# Nanobody substitutions against a Phormidesmis priestleyi lysozyme inhibitor domain

The surface covered by the modelled binder consisted of several strands and their neighbouring loops, with a mixture of charged, polar and hydrophobic side chains. It belonged to a C-type lysozyme inhibitor domain-containing protein from Phormidesmis priestleyi, and the sequence used may represent a single domain of that protein. The binder was a nanobody (VHH). All complexes were computed models, and all binding outcomes were predictions drawn from them, not measurements.

Target sequence: MFCLHLCHENTCSQGKAFVATFTQDKAKVTLLDTRQVLRMRQVRSGSGIQYVNAGYHLFSKGKEARIEINNKPAYENCVTP

Starting nanobody: QVQLQESGGGLVQPGGSLRLSCSASGSGLIILLVGWYRQALGKQRELVANITLSDLFKYIDSVKGRFTISRDNAKNMVYLQMNSLKPEDTAVYFCNALVIDLTGDGDDKEYWGQGTQVTVSS

The predicted pose of the binder on its target:
């Protein structure tokens, strides 16, 4: 059985994808192309929600998302179904 | 706990077809990614095809156009249709699943099946 309501696959440009699971102020992000797991904490953002772990930044707004690595785009135009 | 069971392997002549099946069983399954890997004698295990929750497909170049990965979520099944088989496709084929750990503290878990032999020989 595939993912429950607590986790969402984000389909991104260039065939990239990640799955995120959110709790209160944290996110667990699995990058599906590398299988790397990121445990991120929420920070305030001017528009939408941002999560961080070192050089990784997840920006989330509605059903749209993107991830930057060291301030460079890495996962772009990500949408959840 | 997740258990993966492959089936559908066998002996086939070049140009033939086989369909591999991977059955996933266990409680609380949340599968992020399912893939087929193969290992020929004396070689490293290599990815053949992956499928995600959103039906994103990835194939290695040597099988593109000949192999098709698909899934049936209601049956917890993933398939690999193998057409136009060549002797170089001879290998043990393994199903692999990446499963999310909902307990909060664990890593995602990777599970492997026992493998099914595919032999392509004249």
């Amino acid at each position: 059985m595939f993912c429950l309501h607590l986790c969402h696959e984000n389909t991104c440009s260039q065939g990239k994808a990640f799955v995120a699971t959110f709790t209160q102020d944290k996110a667990k992000v699995t990058l599906l192309d590398t299988r790397q797991v990121l445990r991120m904490r929420q920070v305030r953002s001017g528009s939408g929600i941002q999560y961080v772990n070192a050089g990784y930044h997840l920006f989330s707004k509605g059903k749209e998302a993107r991830i930057e690595i060291n301030n460079k785009p890495a996962y772009e135009n990500c949408v959840t179904p | 706990q997740v258990q993966l069971q492959e089936s559908g392997g066998g002996l086939v002549q070049p140009g033939g077809s086989l369909r591999l099946s991977c059955s996933a069983s266990g409680s609380g399954l949340i599968i992020l990614l399912v893939g087929w890997y193969r290992q020929a004698l004396g070689k490293q295990r290599e990815l053949v095809a992956n499928i995600t929750l959103s039906d994103l497909f990835k194939y290695i170049d040597s099988v593109k156009g000949r192999f098709t990965i698909s899934r049936d979520n209601a049956k917890n099944m993933v398939y690999l249709q193998m057409n136009s088989l060549k002797p170089e496709d001879t290998a043990v084929y393994f199903c692999n699943a990446l499963v999310i750990d909902l307990t909060g503290d664990g890593d995602d878990k990777e599970y492997w099946g026992q493998g099914t032999q595919v032999t392509v020989s004249s």

Residues were numbered sequentially along each chain, without an antibody numbering scheme. Each candidate was made from, and compared with, the best design up to that point, called the parent sequence. The starting nanobody could not be placed on the target with confidence.

## 1. L33I and L98I

Following L33I in CDR1 and L98I in CDR3, the complex showed impaired predicted binding. Both substitutions kept a hydrophobic side chain while moving its branch closer to the backbone. Neither the parent sequence nor the candidate had a reliable pose, so contacts could not explain the decline. The pair was dropped.

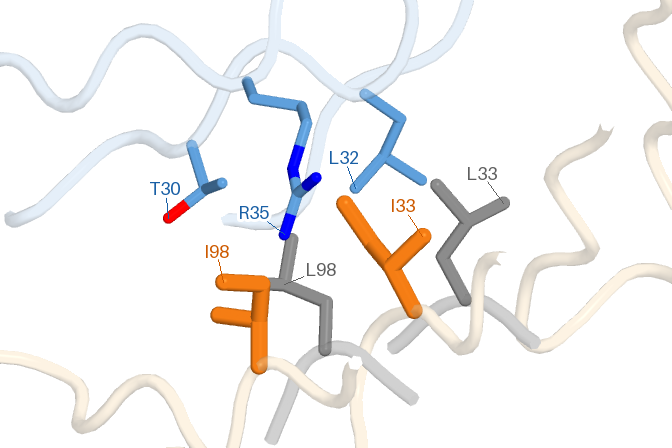
Binder substitutions L33I and L98I with target T30, L32 and R35, showing old side chains in gray, new ones in orange and target residues in blue. Here and below, any dashes link polar atoms that lie close in one sampled model; the text follows the consensus of the predictions, so the two can differ.

## 2. L33E and D107N

L33E with D107N was predicted to make a worse binder. The first put a negative charge in place of a CDR1 leucine, and the second removed one from CDR3. The nanobody's placement remained uncertain, and the effects of the two could not be separated. Neither was kept.

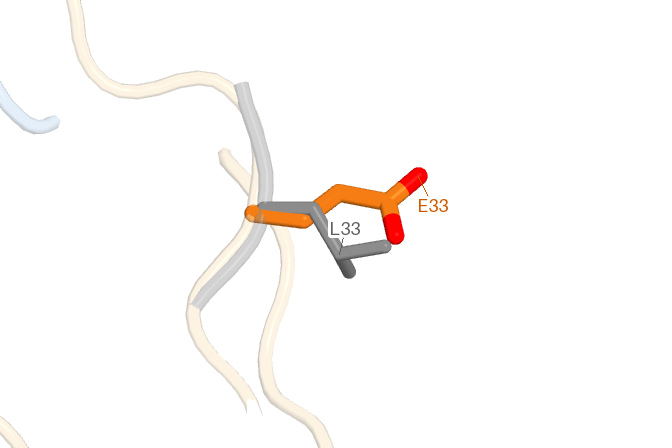
Binder substitution L33E, with the old binder laid onto the new pose and no target residue near enough to draw.

## 3. L33F and L102R

When it came to L33F and L102R, modelled binding got worse. An aromatic ring in CDR1 and a long, positively charged side chain in CDR3 still gave no dependable complex to interpret. The parent sequence kept both leucines.

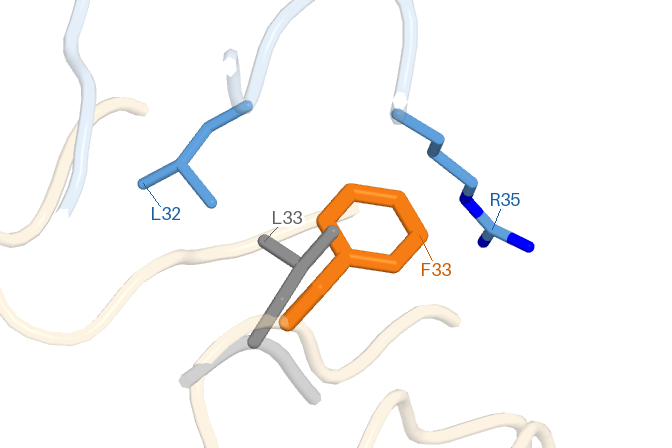
Binder substitution L33F beside target L32 and R35.

## 4. T52D and I100P

After T52D in CDR2 and I100P in CDR3, predicted binding weakened. Aspartate added a negative charge and proline restricted the backbone, but without a trustworthy pose neither could be tied to a particular contact. The starting nanobody remained the parent sequence.

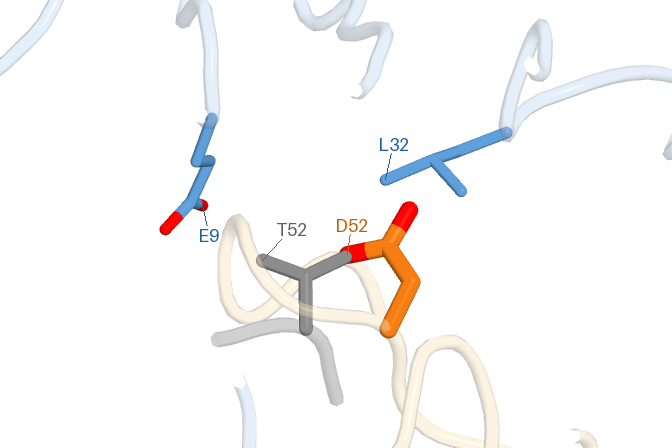
Binder substitution T52D beside target E9 and L32.

## 5. L32I

L32I in the binder's CDR1 gave a better predicted binder. The nanobody now had a credible pose, in which its I32 rested against target V19, T30 and L32. Those side chains offered a largely nonpolar patch suited to an aliphatic partner. Since leucine and isoleucine are the same size, the benefit probably came from shape or from the backbone preference of a β-branched residue. L32I was carried forward.

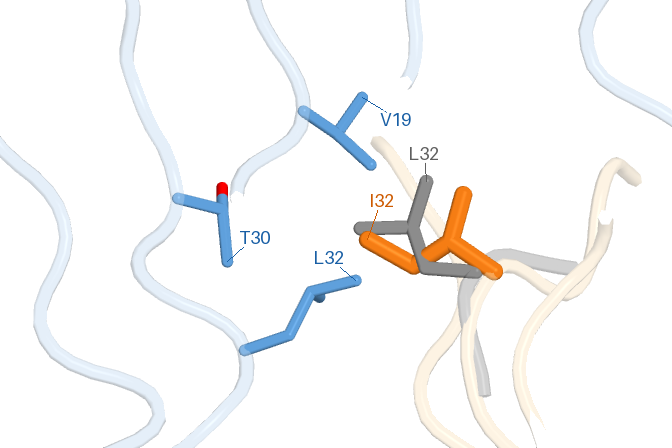
Binder substitution L32I with target V19, T30 and L32.

## 6. S54G

With S54G in CDR2, computed binding stayed about where it was. Binder S54 had hydrogen-bonded to target E9 through both its backbone and its side chain. Glycine preserved only the backbone bond, which suggested that the serine hydroxyl contributed little. The substitution was not adopted.

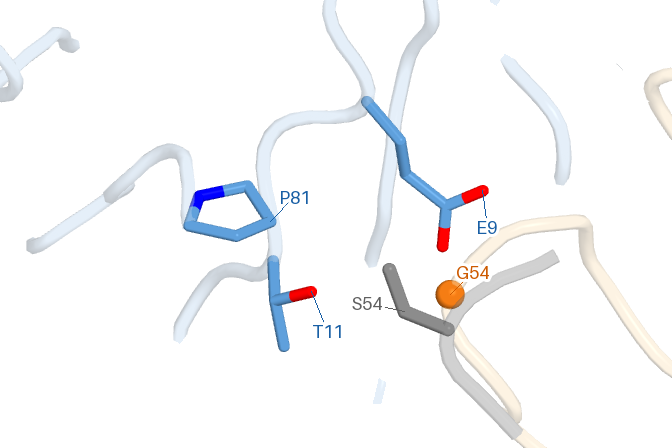
Binder substitution S54G with target E9, T11 and P81.

## 7. L56H and D108Q

Following L56H and D108Q, the complex showed poorer predicted binding. In the parent sequence, L56 of CDR2 lay against target G15, while D108 of CDR3 formed a salt bridge with target K28 and a hydrogen bond to target T30. The candidate could no longer be positioned reliably. Losing the acidic charge, making position 56 more polar, or both could have been responsible. Both substitutions were discarded.

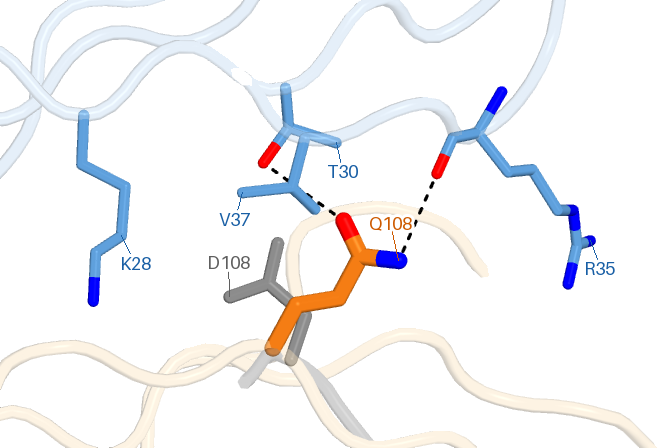
Binder substitution D108Q with target K28, T30, R35 and V37.

## 8. L53M

L53M in CDR2 was predicted to make a better binder. The leucine had touched target F2 and C3, whereas methionine lay against target C3 and E9. The backbone hydrogen bond to E9 survived. A flexible, unbranched side chain may have fitted more easily along the nonpolar part of the glutamate while still reaching the cysteine. L53M joined L32I in the parent sequence.

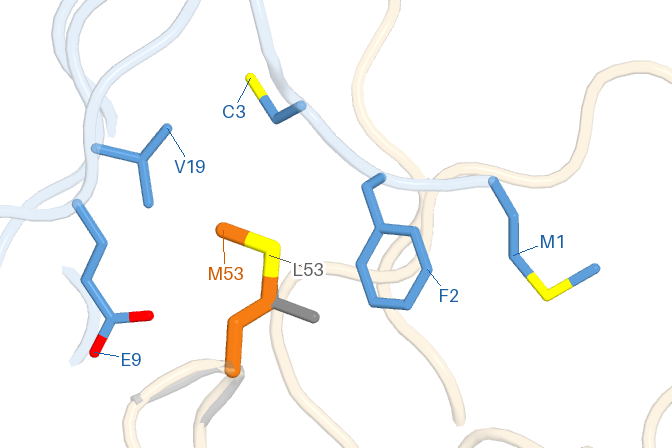
Binder substitution L53M with target M1, F2, C3, E9 and V19.

## 9. D108V

As for D108V, predicted binding hardly moved. Valine gave up the salt bridge to target K28 and the hydrogen bond to target T30, and leaned on target V37 instead. Binder D107 formed a salt bridge with K28 and the backbone of binder D105 hydrogen-bonded to it, which may have compensated.

Elsewhere, binder L98 gained contact with target R35, while binder N73, I100 and G104 lost their respective contacts with target F2, C7 and R39. The parent sequence retained D108.

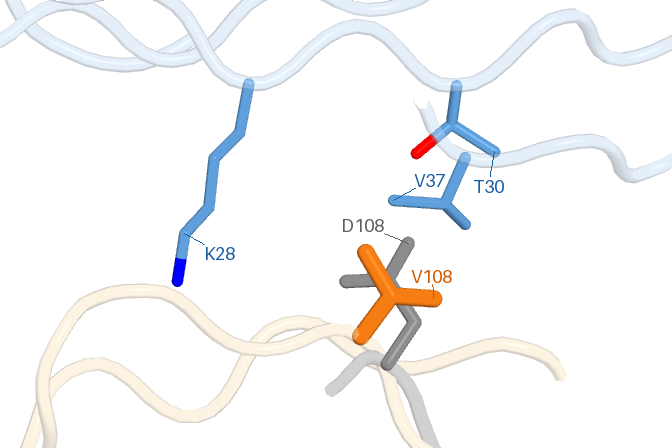
Binder substitution D108V with target K28, T30 and V37.

## 10. S54L and D107E

After S54L and D107E, the complex showed essentially unchanged predicted binding. Binder L54 kept the backbone hydrogen bond to target E9 and replaced the hydroxyl's bond with packing against target E9 and P81. Binder E107 paired with target R39, as the aspartate had. Either both substitutions were near neutral or their effects cancelled, and the pair was not carried forward.

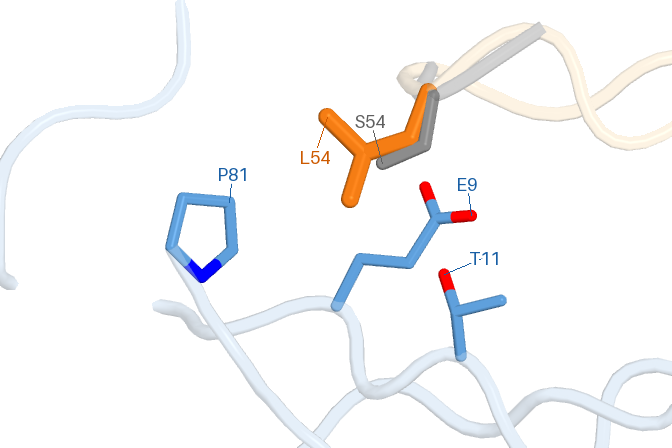
Binder substitution S54L with target E9, T11 and P81.

## 11. V34I and S54L

V34I with S54L yielded a better binder in the prediction. Binder L54 again traded a side-chain hydrogen bond for packing against target E9 and P81, with the backbone bond intact. Position 34 in CDR1 made no lasting target contact as either valine or isoleucine, although binder L98 gained contact with target R35.

The larger isoleucine might have adjusted packing within the nanobody, but neither substitution was tested alone, so the credit belonged to the pair. Both entered the parent sequence.

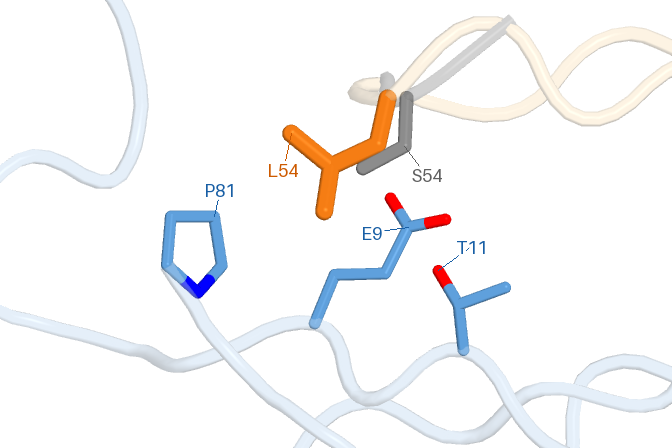
Binder substitution S54L beside target E9, T11 and P81.

## 12. D108V

When D108V was made in the updated parent sequence, modelled binding got worse. Valine again exchanged polar bonds with target K28 and T30 for contact with target V37, and binder D105 and D107 again engaged K28. This time the backbone of binder D101 lost its bond to K28, binder L102 left target C7, and binder G104 lost its backbone bond to target R39. Comparison with candidate 9 suggested that the cost of removing the aspartate depended on the surrounding sequence. D108 stayed.

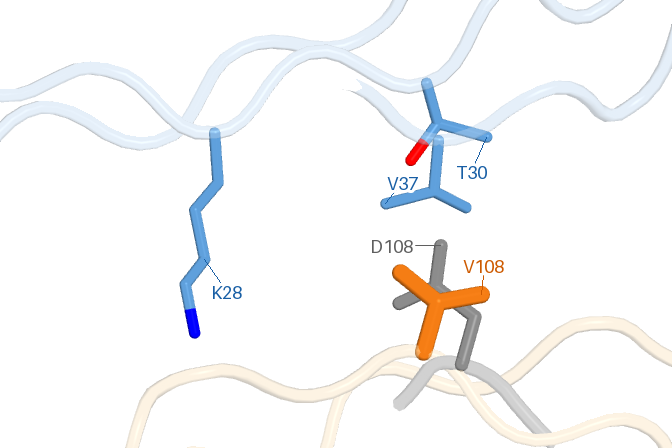
Binder substitution D108V beside target K28, T30 and V37.

## 13. G104R and D107E

Following G104R and D107E in CDR3, predicted binding was much the same. Binder G104 had made a backbone hydrogen bond to target R39, whereas the new arginine only grazed that residue. Binder E107 maintained the salt bridge to R39, which may have been enough to hold this part of the loop. Neither substitution was retained.

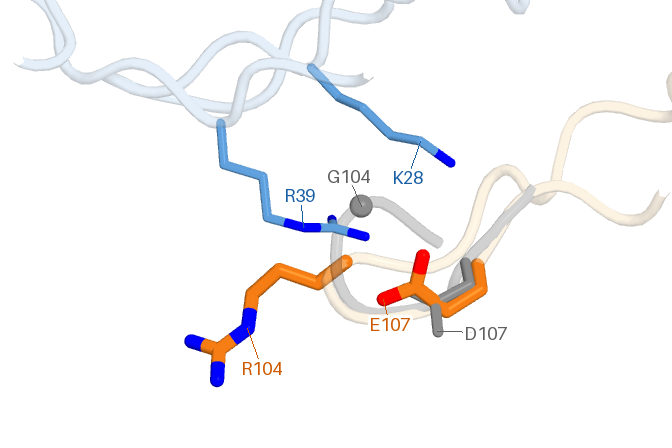
Binder substitutions D107E and G104R with target K28 and R39.

## 14. D108Q

D108Q alone was predicted to make a worse binder. Glutamine kept the hydrogen bond to target T30, added one to the backbone of target R35 and touched target V37, but could not form the salt bridge with target K28. Binder D105 and D107 engaged K28, while binder D101 lost its backbone bond to it. Binder M53 and I100 also parted from target C3 and C7, respectively. Hydrogen bonding apparently did not replace the short, charged aspartate in this background, and the substitution was dropped.

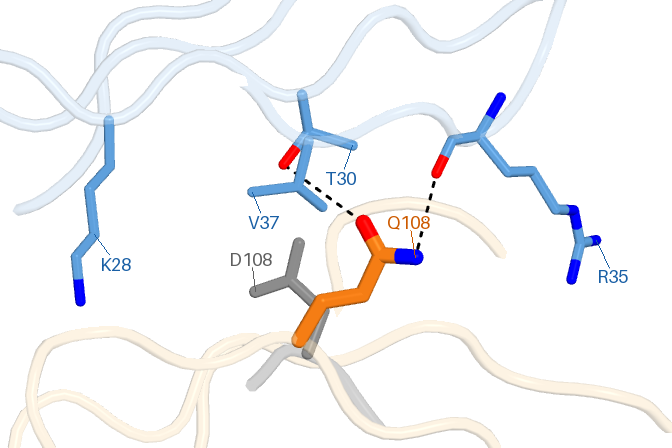
Binder substitution D108Q beside target K28, T30, R35 and V37.

## 15. G104R

With G104R on its own, computed binding stayed roughly level. The backbone bond to target R39 disappeared, the arginine sat near the similarly charged target K26, and binder L102 lost contact with target C7. These changes looked unfavorable and did not explain the neutral result. Taken with candidate 13, the outcome implied that D107E also made little difference. The parent sequence kept G104.

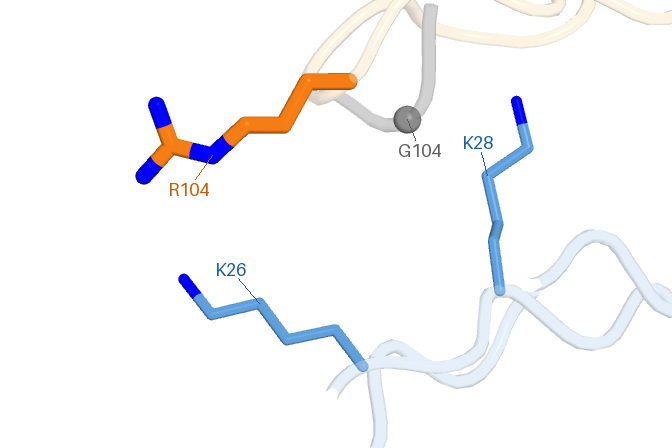
Binder substitution G104R with target K26 and K28.

## 16. E110F

Following E110F in CDR3, the complex showed severely impaired predicted binding. Binder E110 had formed a salt bridge with target R35, and phenylalanine merely lay against that arginine. Binder Y37 and D108 gained packing against target R35 and V37, respectively, but binder M53, L98 and L102 lost theirs against target E9, R35 and C7.

The size of the decline suggested that R35 needed an acidic partner, although the bulky ring may also have displaced its neighbours. E110 was retained.

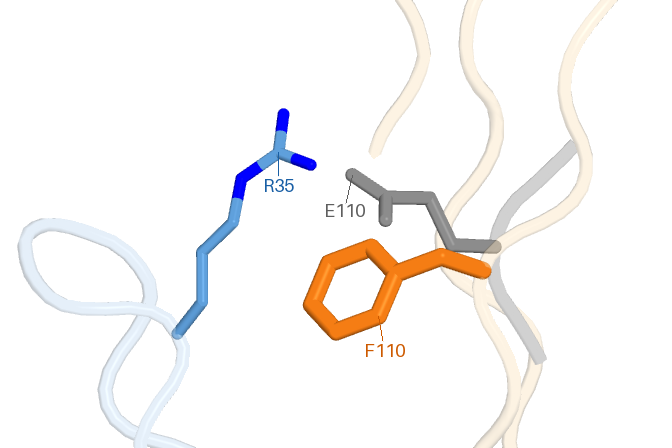
Binder substitution E110F with target R35.

## 17. I32Q and L54Y

I32Q with L54Y gave a worse predicted binder. Binder Q32 still touched target V19 but no longer reached target T30 or L32, while binder Y54 reproduced the leucine's contacts with target E9 and P81. Binder I100 shifted from target C7 to T30, and binder L102 lost target L6. A polar amide on the largely nonpolar patch was a plausible cause, though a cost from tyrosine could not be excluded. Neither was kept.

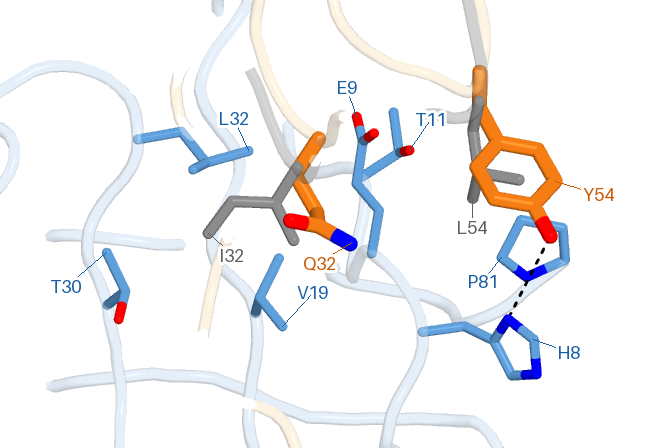
Binder substitutions L54Y and I32Q with target H8, E9, T11, V19, T30, L32 and P81.

## 18. D55G

When it came to D55G in CDR2, predicted binding got better. Neither aspartate nor glycine had a persistent contact with the target, so direct contacts did not explain the gain. Glycine may have eased the turn between binder L54 and L56, or it may have helped to remove a negative charge from a loop facing target E9. D55G was carried forward.

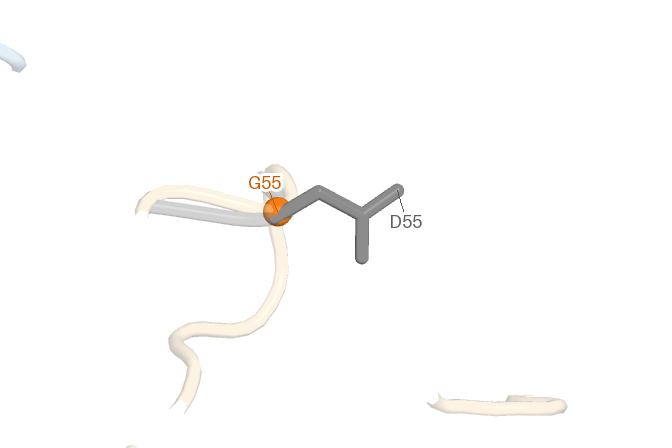
Binder substitution D55G, with no target residue near enough to draw.

## 19. D108V

After D108V in the parent sequence carrying G55, the complex showed weaker predicted binding. Valine once more touched target V37 at the expense of the bonds to target K28 and T30. Binder D105 and D107 took up K28, but binder D101 lost its backbone bond to it, and binder I100 and L102 both left target C7. As in candidate 12, the rearranged CDR3 seemed to compensate only partly. The substitution was not adopted.

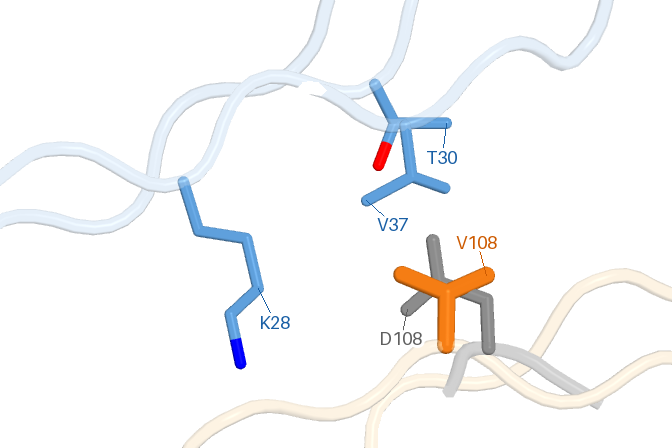
Binder substitution D108V shown with target K28, T30 and V37.

## The best design and what the target favored

Candidate 18 was the best design overall, carrying L32I, V34I, L53M, S54L and D55G. It had a confidently modelled interface and was predicted to be a far better binder than the starting nanobody.

Final nanobody: QVQLQESGGGLVQPGGSLRLSCSASGSGLIIILIGWYRQALGKQRELVANITMLGLFKYIDSVKGRFTISRDNAKNMVYLQMNSLKPEDTAVYFCNALVIDLTGDGDDKEYWGQGTQVTVSS

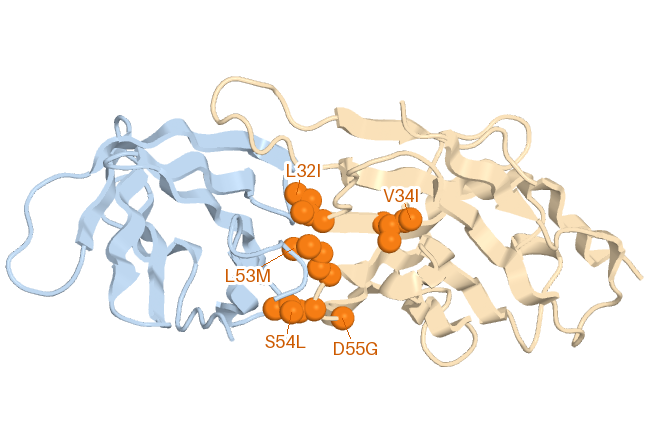
The whole final complex, with the target in pale blue, the binder in pale orange and the side chains that differ from the start as orange spheres.

The predictions favored an acidic CDR3 against the target's basic strand residues. Binder E110 paired with target R35, binder D108 with target K28, and binder D107 with target R39, where glutamate served about equally well. Binder Y37, N96 and L98 also surrounded target R35.

Next to these charge pairs, the predictions favored aliphatic packing: isoleucine at binder position 32 against target V19, T30 and L32, and methionine at binder position 53 against target C3. Binder I30, I100 and L102 covered target C3, L6 and C7, although their individual contributions were not isolated. CDR2 held target E9 through binder T52 and the backbones of positions 53 and 54. Position 54 tolerated different side chains, and glycine was preferred over aspartate at position 55 despite making no steady contact.

The change the predictions disfavored most was replacing binder E110 with phenylalanine. Neutral replacements for binder D108 were at best level and usually worse, and a polar residue at position 32 was suspect, though tested only in a pair. On this target, the modelled results favored refining hydrophobic fit while leaving the salt bridges in place.